The site on this HIT-like protein posed the problem of covering a largely nonpolar surface, much of it made of loops, while accommodating the polar and charged side chains set among its isoleucines, proline and valine. The binder was a helical minibinder of 63 residues. Nothing here was measured experimentally: both the structures and the effects on binding were computed.

Target sequence: MANIHDDNCIFCKIIAGEIPCHKIFEDEHVLAFLDIGPIAKGHALIIPKYHASEITELPSDFSAACGRVLPKISTAIQTVTECPAFNVLQNNGALSGQAVMHVHFHIIPRYTTETGLKYNWTPGQLSSDFALELRDKIIAKLS

Starting binder sequence: GLEEEFASIRARAKRAIRDGDVEAIASAMREILRLYLENPGNKDYSRRLIRLYKRAFEALEAQ

Folding the sequences together gives this model.
Amino acid sequence: MANIHDDNCIFCKIIAGEIPCHKIFEDEHVLAFLDIGPIAKGHALIIPKYHASEITELPSDFSAACGRVLPKISTAIQTVTECPAFNVLQNNGALSGQAVMHVHFHIIPRYTTETGLKYNWTPGQLSSDFALELRDKIIAKLS
Amino acid sequence: GLEEEFASIRARAKRAIRDGDVEAIASAMREILRLYLENPGNKDYSRRLIRLYKRAFEALEAQ
């Protein structure tokens, strides 16, 4: 699969070596490096070497390659930082907080509940009738 | 405008580098990236921001 590049994308420039980074891993499909504005010690990024703004536009070979390296990069970061927990976060679209429009996976170590990544999570309810209808509609789009 | 913004960040970055101030260098690098993301259509401005970013990165590595 041919890689797609955007000359104006900062992550594409990092992949091309035009902008330096603190690289921690690289293979044919993936580059990983430390976030320069970390919200926690050990905060890193994993990016595909394919320019897609959101994960829905990323070819499956590239999303799979990101997934294959996530465990070992996470393990290495955990070992070095001794963080007891971490989040893997990938944002799609400005409403989710995405600022760089090139797919990237955050690995965000967690040391306390009061520091680092902050989020609000208020569960709602899912009625059985609505769940069945929603499920069937989603399954239909997957075929 | 953009020339004033560039002059300001350039002066800030140069001072941080001269002083060997790791936190100030890192802060300047984050601001340069913000300016880059906010001005996607200006190739000359983007090129100058990248050059400044590379200088700051190299200085940070030297610490």
């Amino acid at each position: 699969m041919a890689n797609i590049h955007d000359d104006n994308c900062i992550f594409c420039k990092i992949i091309a070596g035009e902008i330096p980074c603190h690289k921690i891993f690289e293979d044919e499909h993936v580059l990983a490096f430390l976030d320069i504005g970390p919200i926690a010690k050990g905060h890193a990024l994993i990016i595909p070497k394919y320019h897609a703004s959101e994960i829905t536009e990323l070819p499956s070979d590239f999303s799979a390659a990101c997934g294959r390296v996530l465990p070992k990069i996470s393990t290495a970061i955990q070992t070095v930082t001794e963080c007891p927990a971490f989040n893997v976060l990938q944002n799609n679209g400005a409403l989710s907080g995405q600022a760089v429009m090139h797919v990237h996976f955050h690995i965000i170590p967690r040391y306390t509940t009061e520091t680092g990544l902050k989020y609000n999570w208020t569960p709602g309810q899912l009625s059985s009738d609505f769940a069945l209808e929603l499920r069937d509609k989603i399954i239909a789009k997957l075929s | 405008g953009l020339e004033e913004e560039f002059a300001s960040i350039r002066a800030r970055a140069k001072r941080a580098i001269r002083d060997g101030d790791v936190e100030a260098i890192a802060s300047a690098m984050r601001e340069i990236l913000r300016l880059y993301l906010e001005n996607p259509g200006n190739k000359d401005y983007s090129r100058r921001l990248i050059r400044l970013y590379k200088r700051a990165f190299e200085a940070l590595e030297a610490q």

In the starting model, helices 2 and 3 of the binder faced the target. Binder Y36 hydrogen-bonded to the backbone of target N8, binder E61 hydrogen-bonded to target H22, and the remaining contacts came from packing. Each round was made from, and compared with, the best design so far, called the parent.

Round 1 made the replacement I50K in helix 3, where the isoleucine had rested against target K13 and I19. Predicted binding suffered badly, and the parent was kept. The variant could not be placed on the target with confidence, so its contacts were unknown. Plausibly, a flexible, charged side chain was a poor substitute for branched hydrocarbon beside target I19.

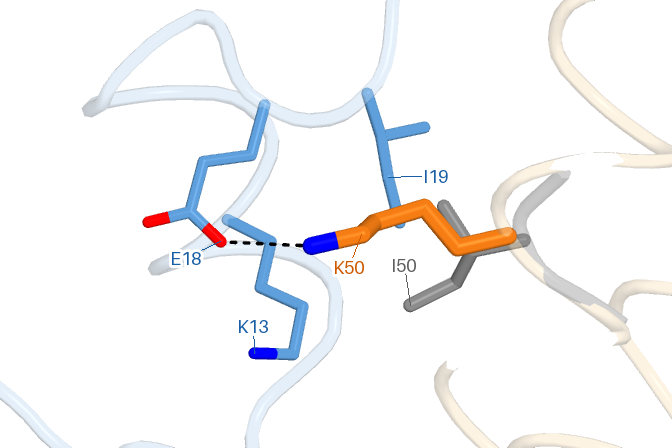
I50K is shown with target K13, E18 and I19, with the old side chain in gray, the new one in orange and target residues in blue. Only one of the repeated predictions is pictured each time, with dashes for its possible hydrogen bonds; the text goes by what most predictions agree on, which may be fewer bonds.

Round 2 tested S27A in helix 2, at a serine with no lasting target contact. The modelled complex seemed about as tightly bound as before, and the parent stayed. The alanine did not engage the target either, which probably explained the indifference.

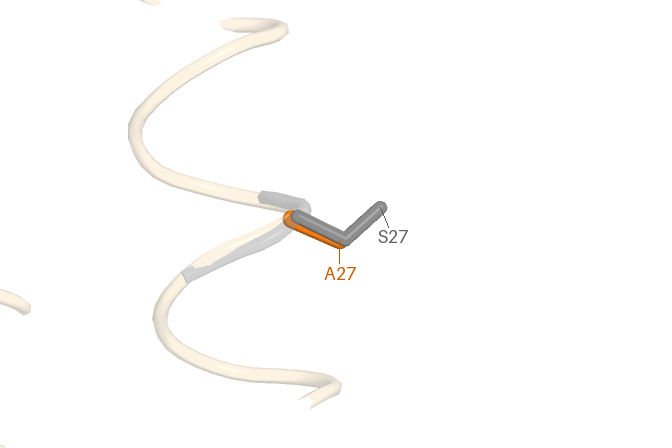
S27A is shown with no target residue near enough to draw.

Round 3 changed the binder by S46T in helix 3, at another serine without a consistent target contact. What followed was a predicted enhancement of binding, and this variant became the parent. The threonine also lacked a steady partner on the target, so the contacts did not explain the gain.

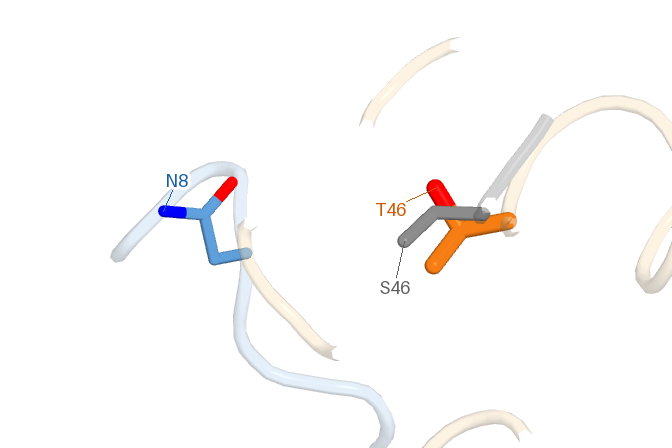
S46T is shown with target N8.

Round 4 introduced I50N at the isoleucine lying against target K13 and I19. The design became a far weaker binder in the prediction and was set aside. No reliable bound arrangement emerged. Because asparagine is polar but neutral, the result suggested that losing hydrophobic surface here was costly even without adding a charge.

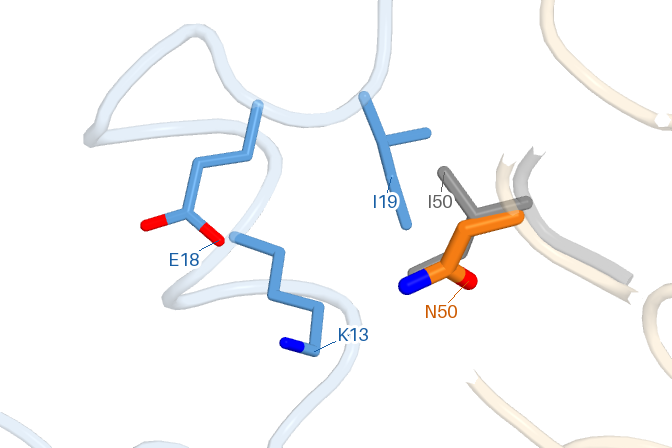
I50N is shown with target K13, E18 and I19.

Round 5 gave the binder I50Q, again replacing the side chain that met target K13 and I19. It was predicted to bind the target much worse, and the parent stood. The glutamine still packed against target I19, and it formed hydrogen bonds to target K13 and the backbone of target E18. These apparently could not make up for the isoleucine, perhaps because an amide must give up bonds to water to make them.

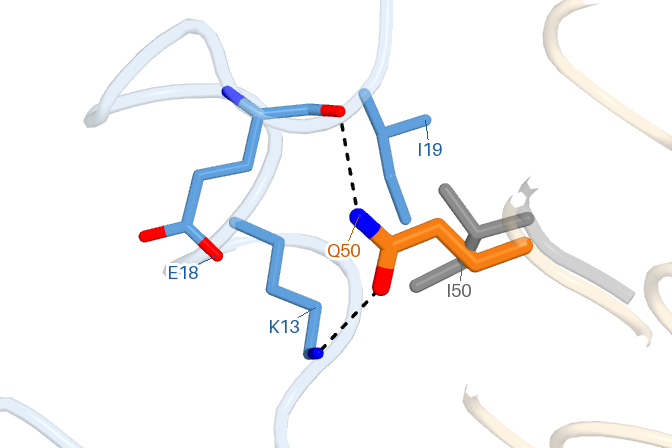
I50Q is shown beside target K13, E18 and I19.

Round 6 made R30G in helix 2, where the arginine had lain across target I36 and G37. Computed binding suffered, and the replacement was dropped. The glycine only grazed target I36. Lost packing was the likely cause, although glycine's flexibility may also have destabilized the helix.

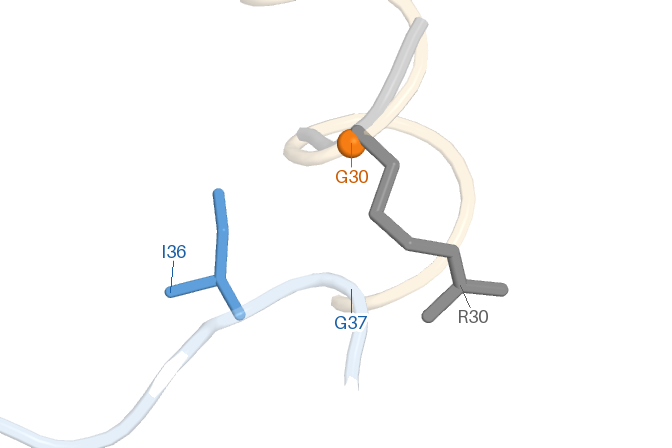
R30G is shown with target I36 and G37.

Round 7 tried I50R at the isoleucine that contacted target K13 and I19. The modelled complex seemed far more loosely bound, and the parent was retained. The arginine reached both residues but brought its positive charge close to that of target K13, and binder Y36 lost its packing against that lysine. Repulsion probably added to the cost of giving up a nonpolar side chain.

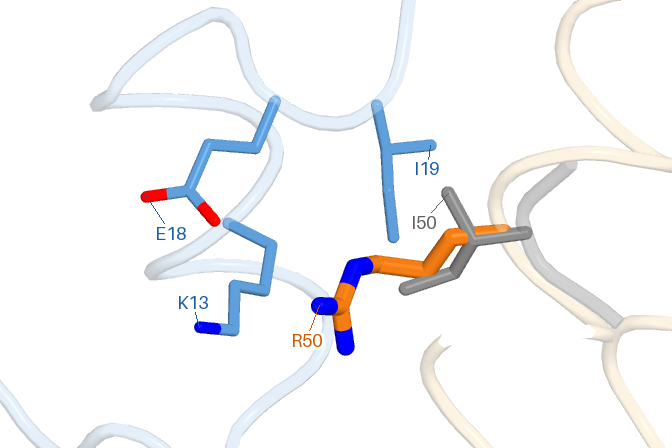
I50R is shown with target K13, E18 and I19.

Round 8 changed the binder by F57N in helix 3, where the phenyl ring had covered target P20, C21 and H22. A severe impairment of predicted binding followed, so the phenylalanine stayed. The variant's position on the target was uncertain. A short amide presumably could not supply the broad nonpolar face that had rested on this loop.

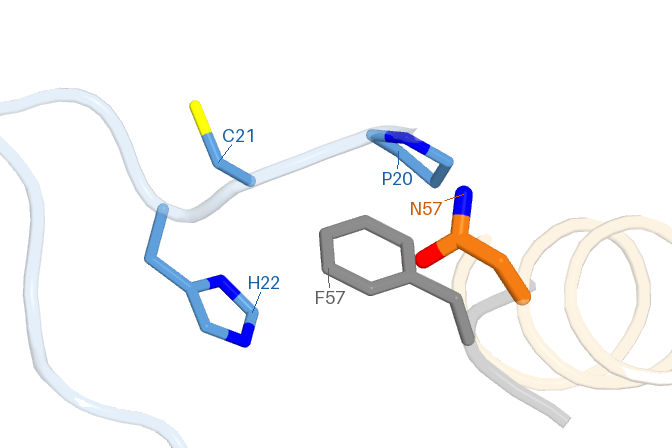
F57N is shown with target P20, C21 and H22.

Round 9 combined L37V in helix 2, P40Y and G41L in the following loop, and Y53F in helix 3. Binder L37 had packed against target V100, P40 and G41 had brushed target N8, and Y53 had sat against target I19, P20 and I36. Once these replacements were introduced, the design became a weaker binder in the calculation, and none was kept.

The shorter V37 made only glancing contact with target I10, A99 and V100. Binder Y40 packed against target N8, L41 merely brushed it, and F53 kept the tyrosine's partners. Looser packing at position 37 or the missing hydroxyl at 53 might have mattered, but no single replacement could be blamed.

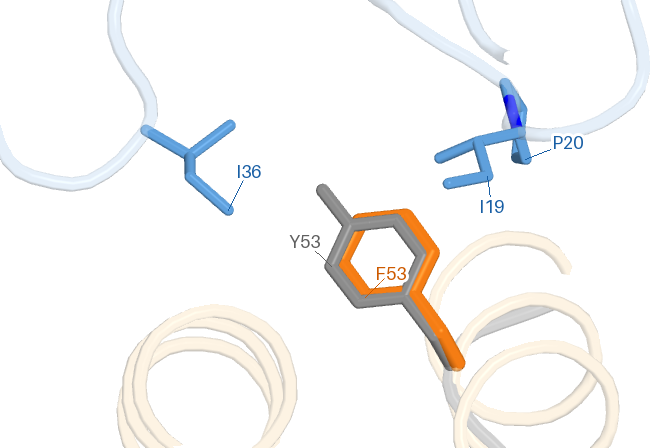
Y53F is shown with target I19, P20 and I36.

Round 10 gave the binder F57H, exchanging the ring that lay on target P20, C21 and H22. The variant was expected to bind far worse, and the parent remained. There was no trustworthy model of its contacts. Histidine is aromatic but smaller and more polar than phenylalanine, so a ring alone seemed insufficient.

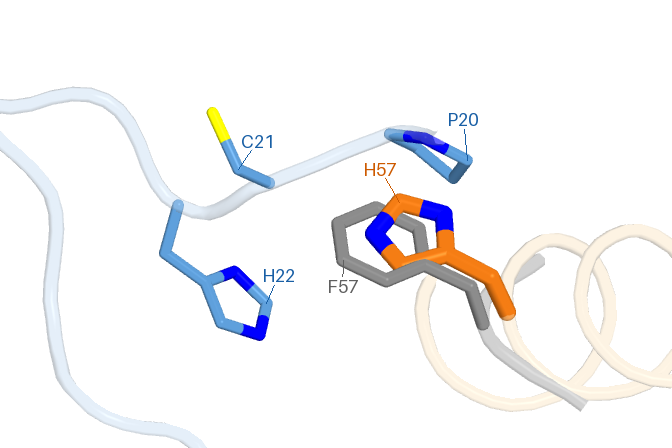
F57H is shown beside target P20, C21 and H22.

Round 11 made Y53V, at the tyrosine bridging target I19, P20 and I36. Predicted binding suffered heavily, and the tyrosine was retained. The binder found no well-defined position on the target. Valine is hydrophobic, but it was probably too short to span these separate stretches of target loop, and it also suits helices poorly.

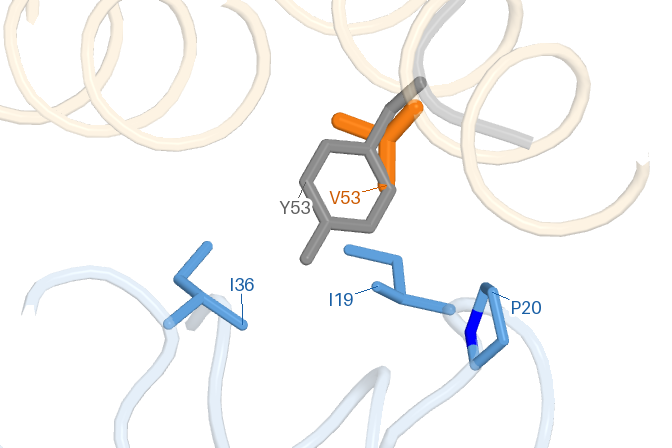
Y53V is shown with target I19, P20 and I36.

Round 12 tested K43R in helix 3, where the lysine had only skimmed target N8. The computed complex seemed about as tightly bound, and the parent was unchanged. The arginine made no persistent target contact. With the charge preserved and only a marginal contact lost, little appeared to be at stake.

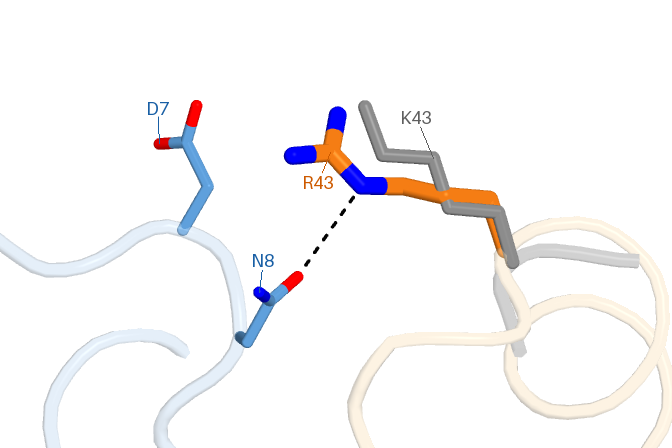
K43R is shown with target D7 and N8.

Round 13 changed the binder by F57R, at the phenylalanine against target P20, C21 and H22. The predicted result was a large impairment, and the variant was discarded. Its contacts could not be assigned reliably. Arginine has ample length, so, taken with asparagine and histidine, it pointed to a need for nonpolar surface rather than size alone.

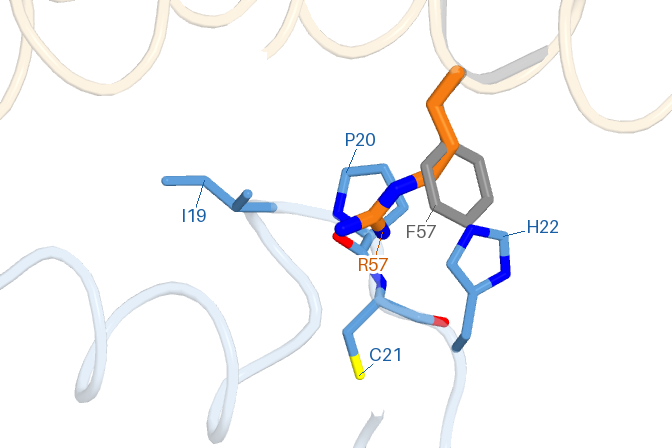
F57R is shown with target I19, P20, C21 and H22, with the variant superimposed on the parent's pose.

Round 14 introduced L33F in helix 2, where the leucine had packed against target I10 and I36. The design became a tighter binder in the prediction and took over as parent, now carrying S46T and L33F. The phenylalanine kept the leucine's partners and also reached target F11 and V100. The larger ring likely filled this hydrophobic patch more completely without burying a polar group.

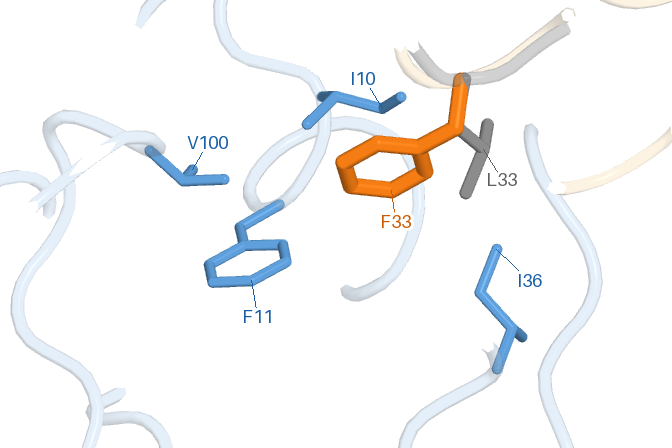
L33F is shown with target I10, F11, I36 and V100.

Round 15 gave the binder E58K in helix 3, at a glutamate with no sustained target contact. It was predicted to bind much as the parent did and was not adopted in this round. The lysine also stayed clear of steady contact, which was presumably why even a charge reversal mattered little.

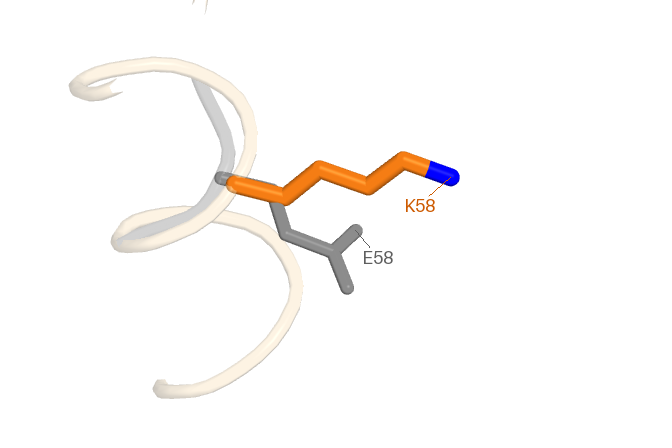
E58K is shown with no target residue close enough to include.

Round 16 combined R30K, F33Y, P40V and F57Q. In the parent, R30 lay on target I36 and G37, and F33 on target I10, F11, I36 and V100. Binder P40 grazed target N8, while F57 covered target P20, C21 and H22. Computed binding suffered greatly, and the parent was kept.

No dependable placement was obtained for this variant. F57Q resembled the earlier polar replacements at that position, and F33Y added a hydroxyl to a ring that had faced nonpolar residues. Both were reasonable suspects, but the effects of the four replacements could not be separated.

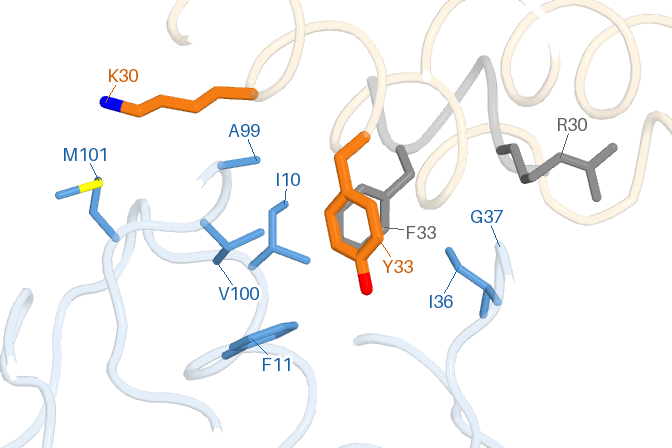
F33Y and R30K are shown with target I10, F11, I36, G37, A99, V100 and M101.

Round 17 applied I50R to the parent containing F33, in which the isoleucine still met target K13 and I19. The modelled complex again seemed far more loosely bound, and the replacement was rejected. The arginine packed against both residues, with its charge near that of target K13. This time binder Y36 lost its hydrogen bond to the backbone of target N8 as well as its packing against target N8 and K13. The disturbance thus appeared to spread beyond position 50, and F33 did not offset it.

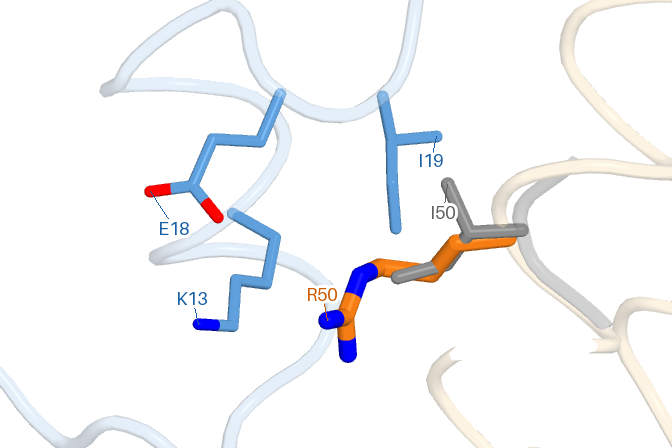
I50R is shown alongside target K13, E18 and I19.

Round 18 changed the binder by K14E in helix 1, at a lysine that had no regular contact with the target. Essentially no net effect on binding was predicted, and the parent stayed. The glutamate was likewise unengaged, consistent with a position outside the interface.

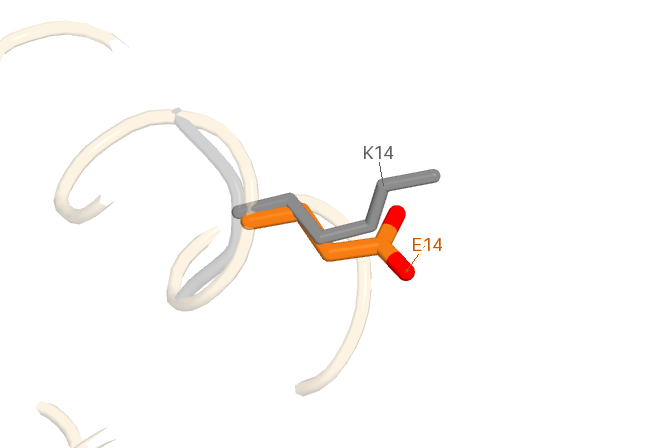
K14E is shown with no target residue within drawing range.

Round 19 combined D44P, A56L, E58K and L60D, all in helix 3 and all at residues without steady target contacts. Once they were introduced, the design became a tighter binder in the calculation, and all four were carried forward.

Binder D60 lightly touched target H22, while P44, L56 and K58 made no lasting contact, so the interface offered little explanation. Proline near the start of a helix can fix the backbone, and a larger leucine might have improved the binder's own packing, but these remained conjectures. E58K had been about neutral alone, and no individual replacement could be credited.

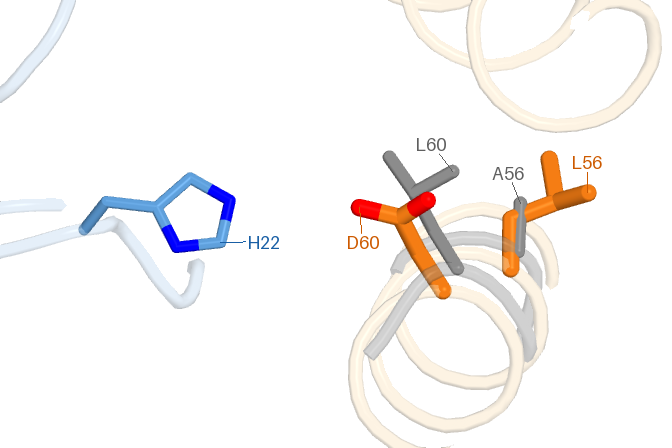
L60D and A56L are shown with target H22.

The design from round 19 was the best overall and was predicted to bind far better than the starting binder. It carried L33F, D44P, S46T, A56L, E58K and L60D, and its interface was modelled with confidence.

Final binder sequence: GLEEEFASIRARAKRAIRDGDVEAIASAMREIFRLYLENPGNKPYTRRLIRLYKRLFKADEAQ

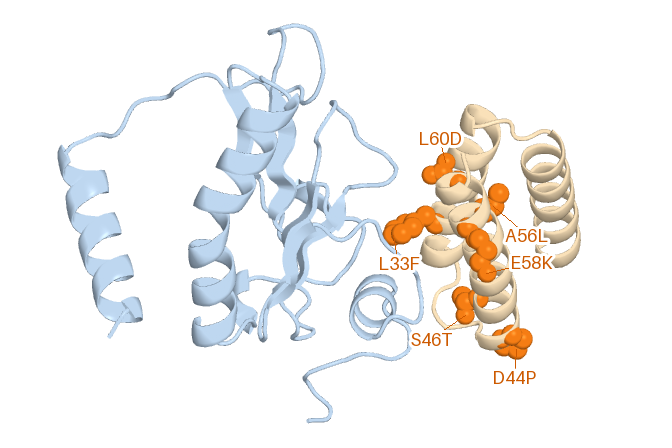
The whole final complex is shown with the target in pale blue, the binder in pale orange and the side chains that differ from the start as orange spheres.

For this target, the predictions favored a binder with well-fitted hydrophobic and aromatic side chains along helices 2 and 3. On helix 3, that meant a branched, nonpolar isoleucine at 50 against target K13 and I19, a large aromatic residue at 53 across target I19, P20 and I36, and phenylalanine at 57 over target P20, C21 and H22. On helix 2, phenylalanine was preferred to leucine at 33, where it packed against target I10, F11 and I36 in the final model. The long arginine at 30 was preferred to glycine for covering target I36 and G37.

Binder Y36, L37 and K54 completed the final interface. Y36 hydrogen-bonded to the backbone of target N8 and lay against target N8, I10 and K13, while L37 met target V100 and K54 met target P20. None of these was replaced on its own, so their requirements were less certain.

The predictions argued against polar or positively charged residues at binder positions 50 and 57, even where new hydrogen bonds formed, and against cutting back the side chains at 30 and 53. Single replacements outside the main contacts were mostly neutral, but S46T and the combined changes in helix 3 suggested that such positions could still improve predicted binding while the nonpolar contacts were preserved.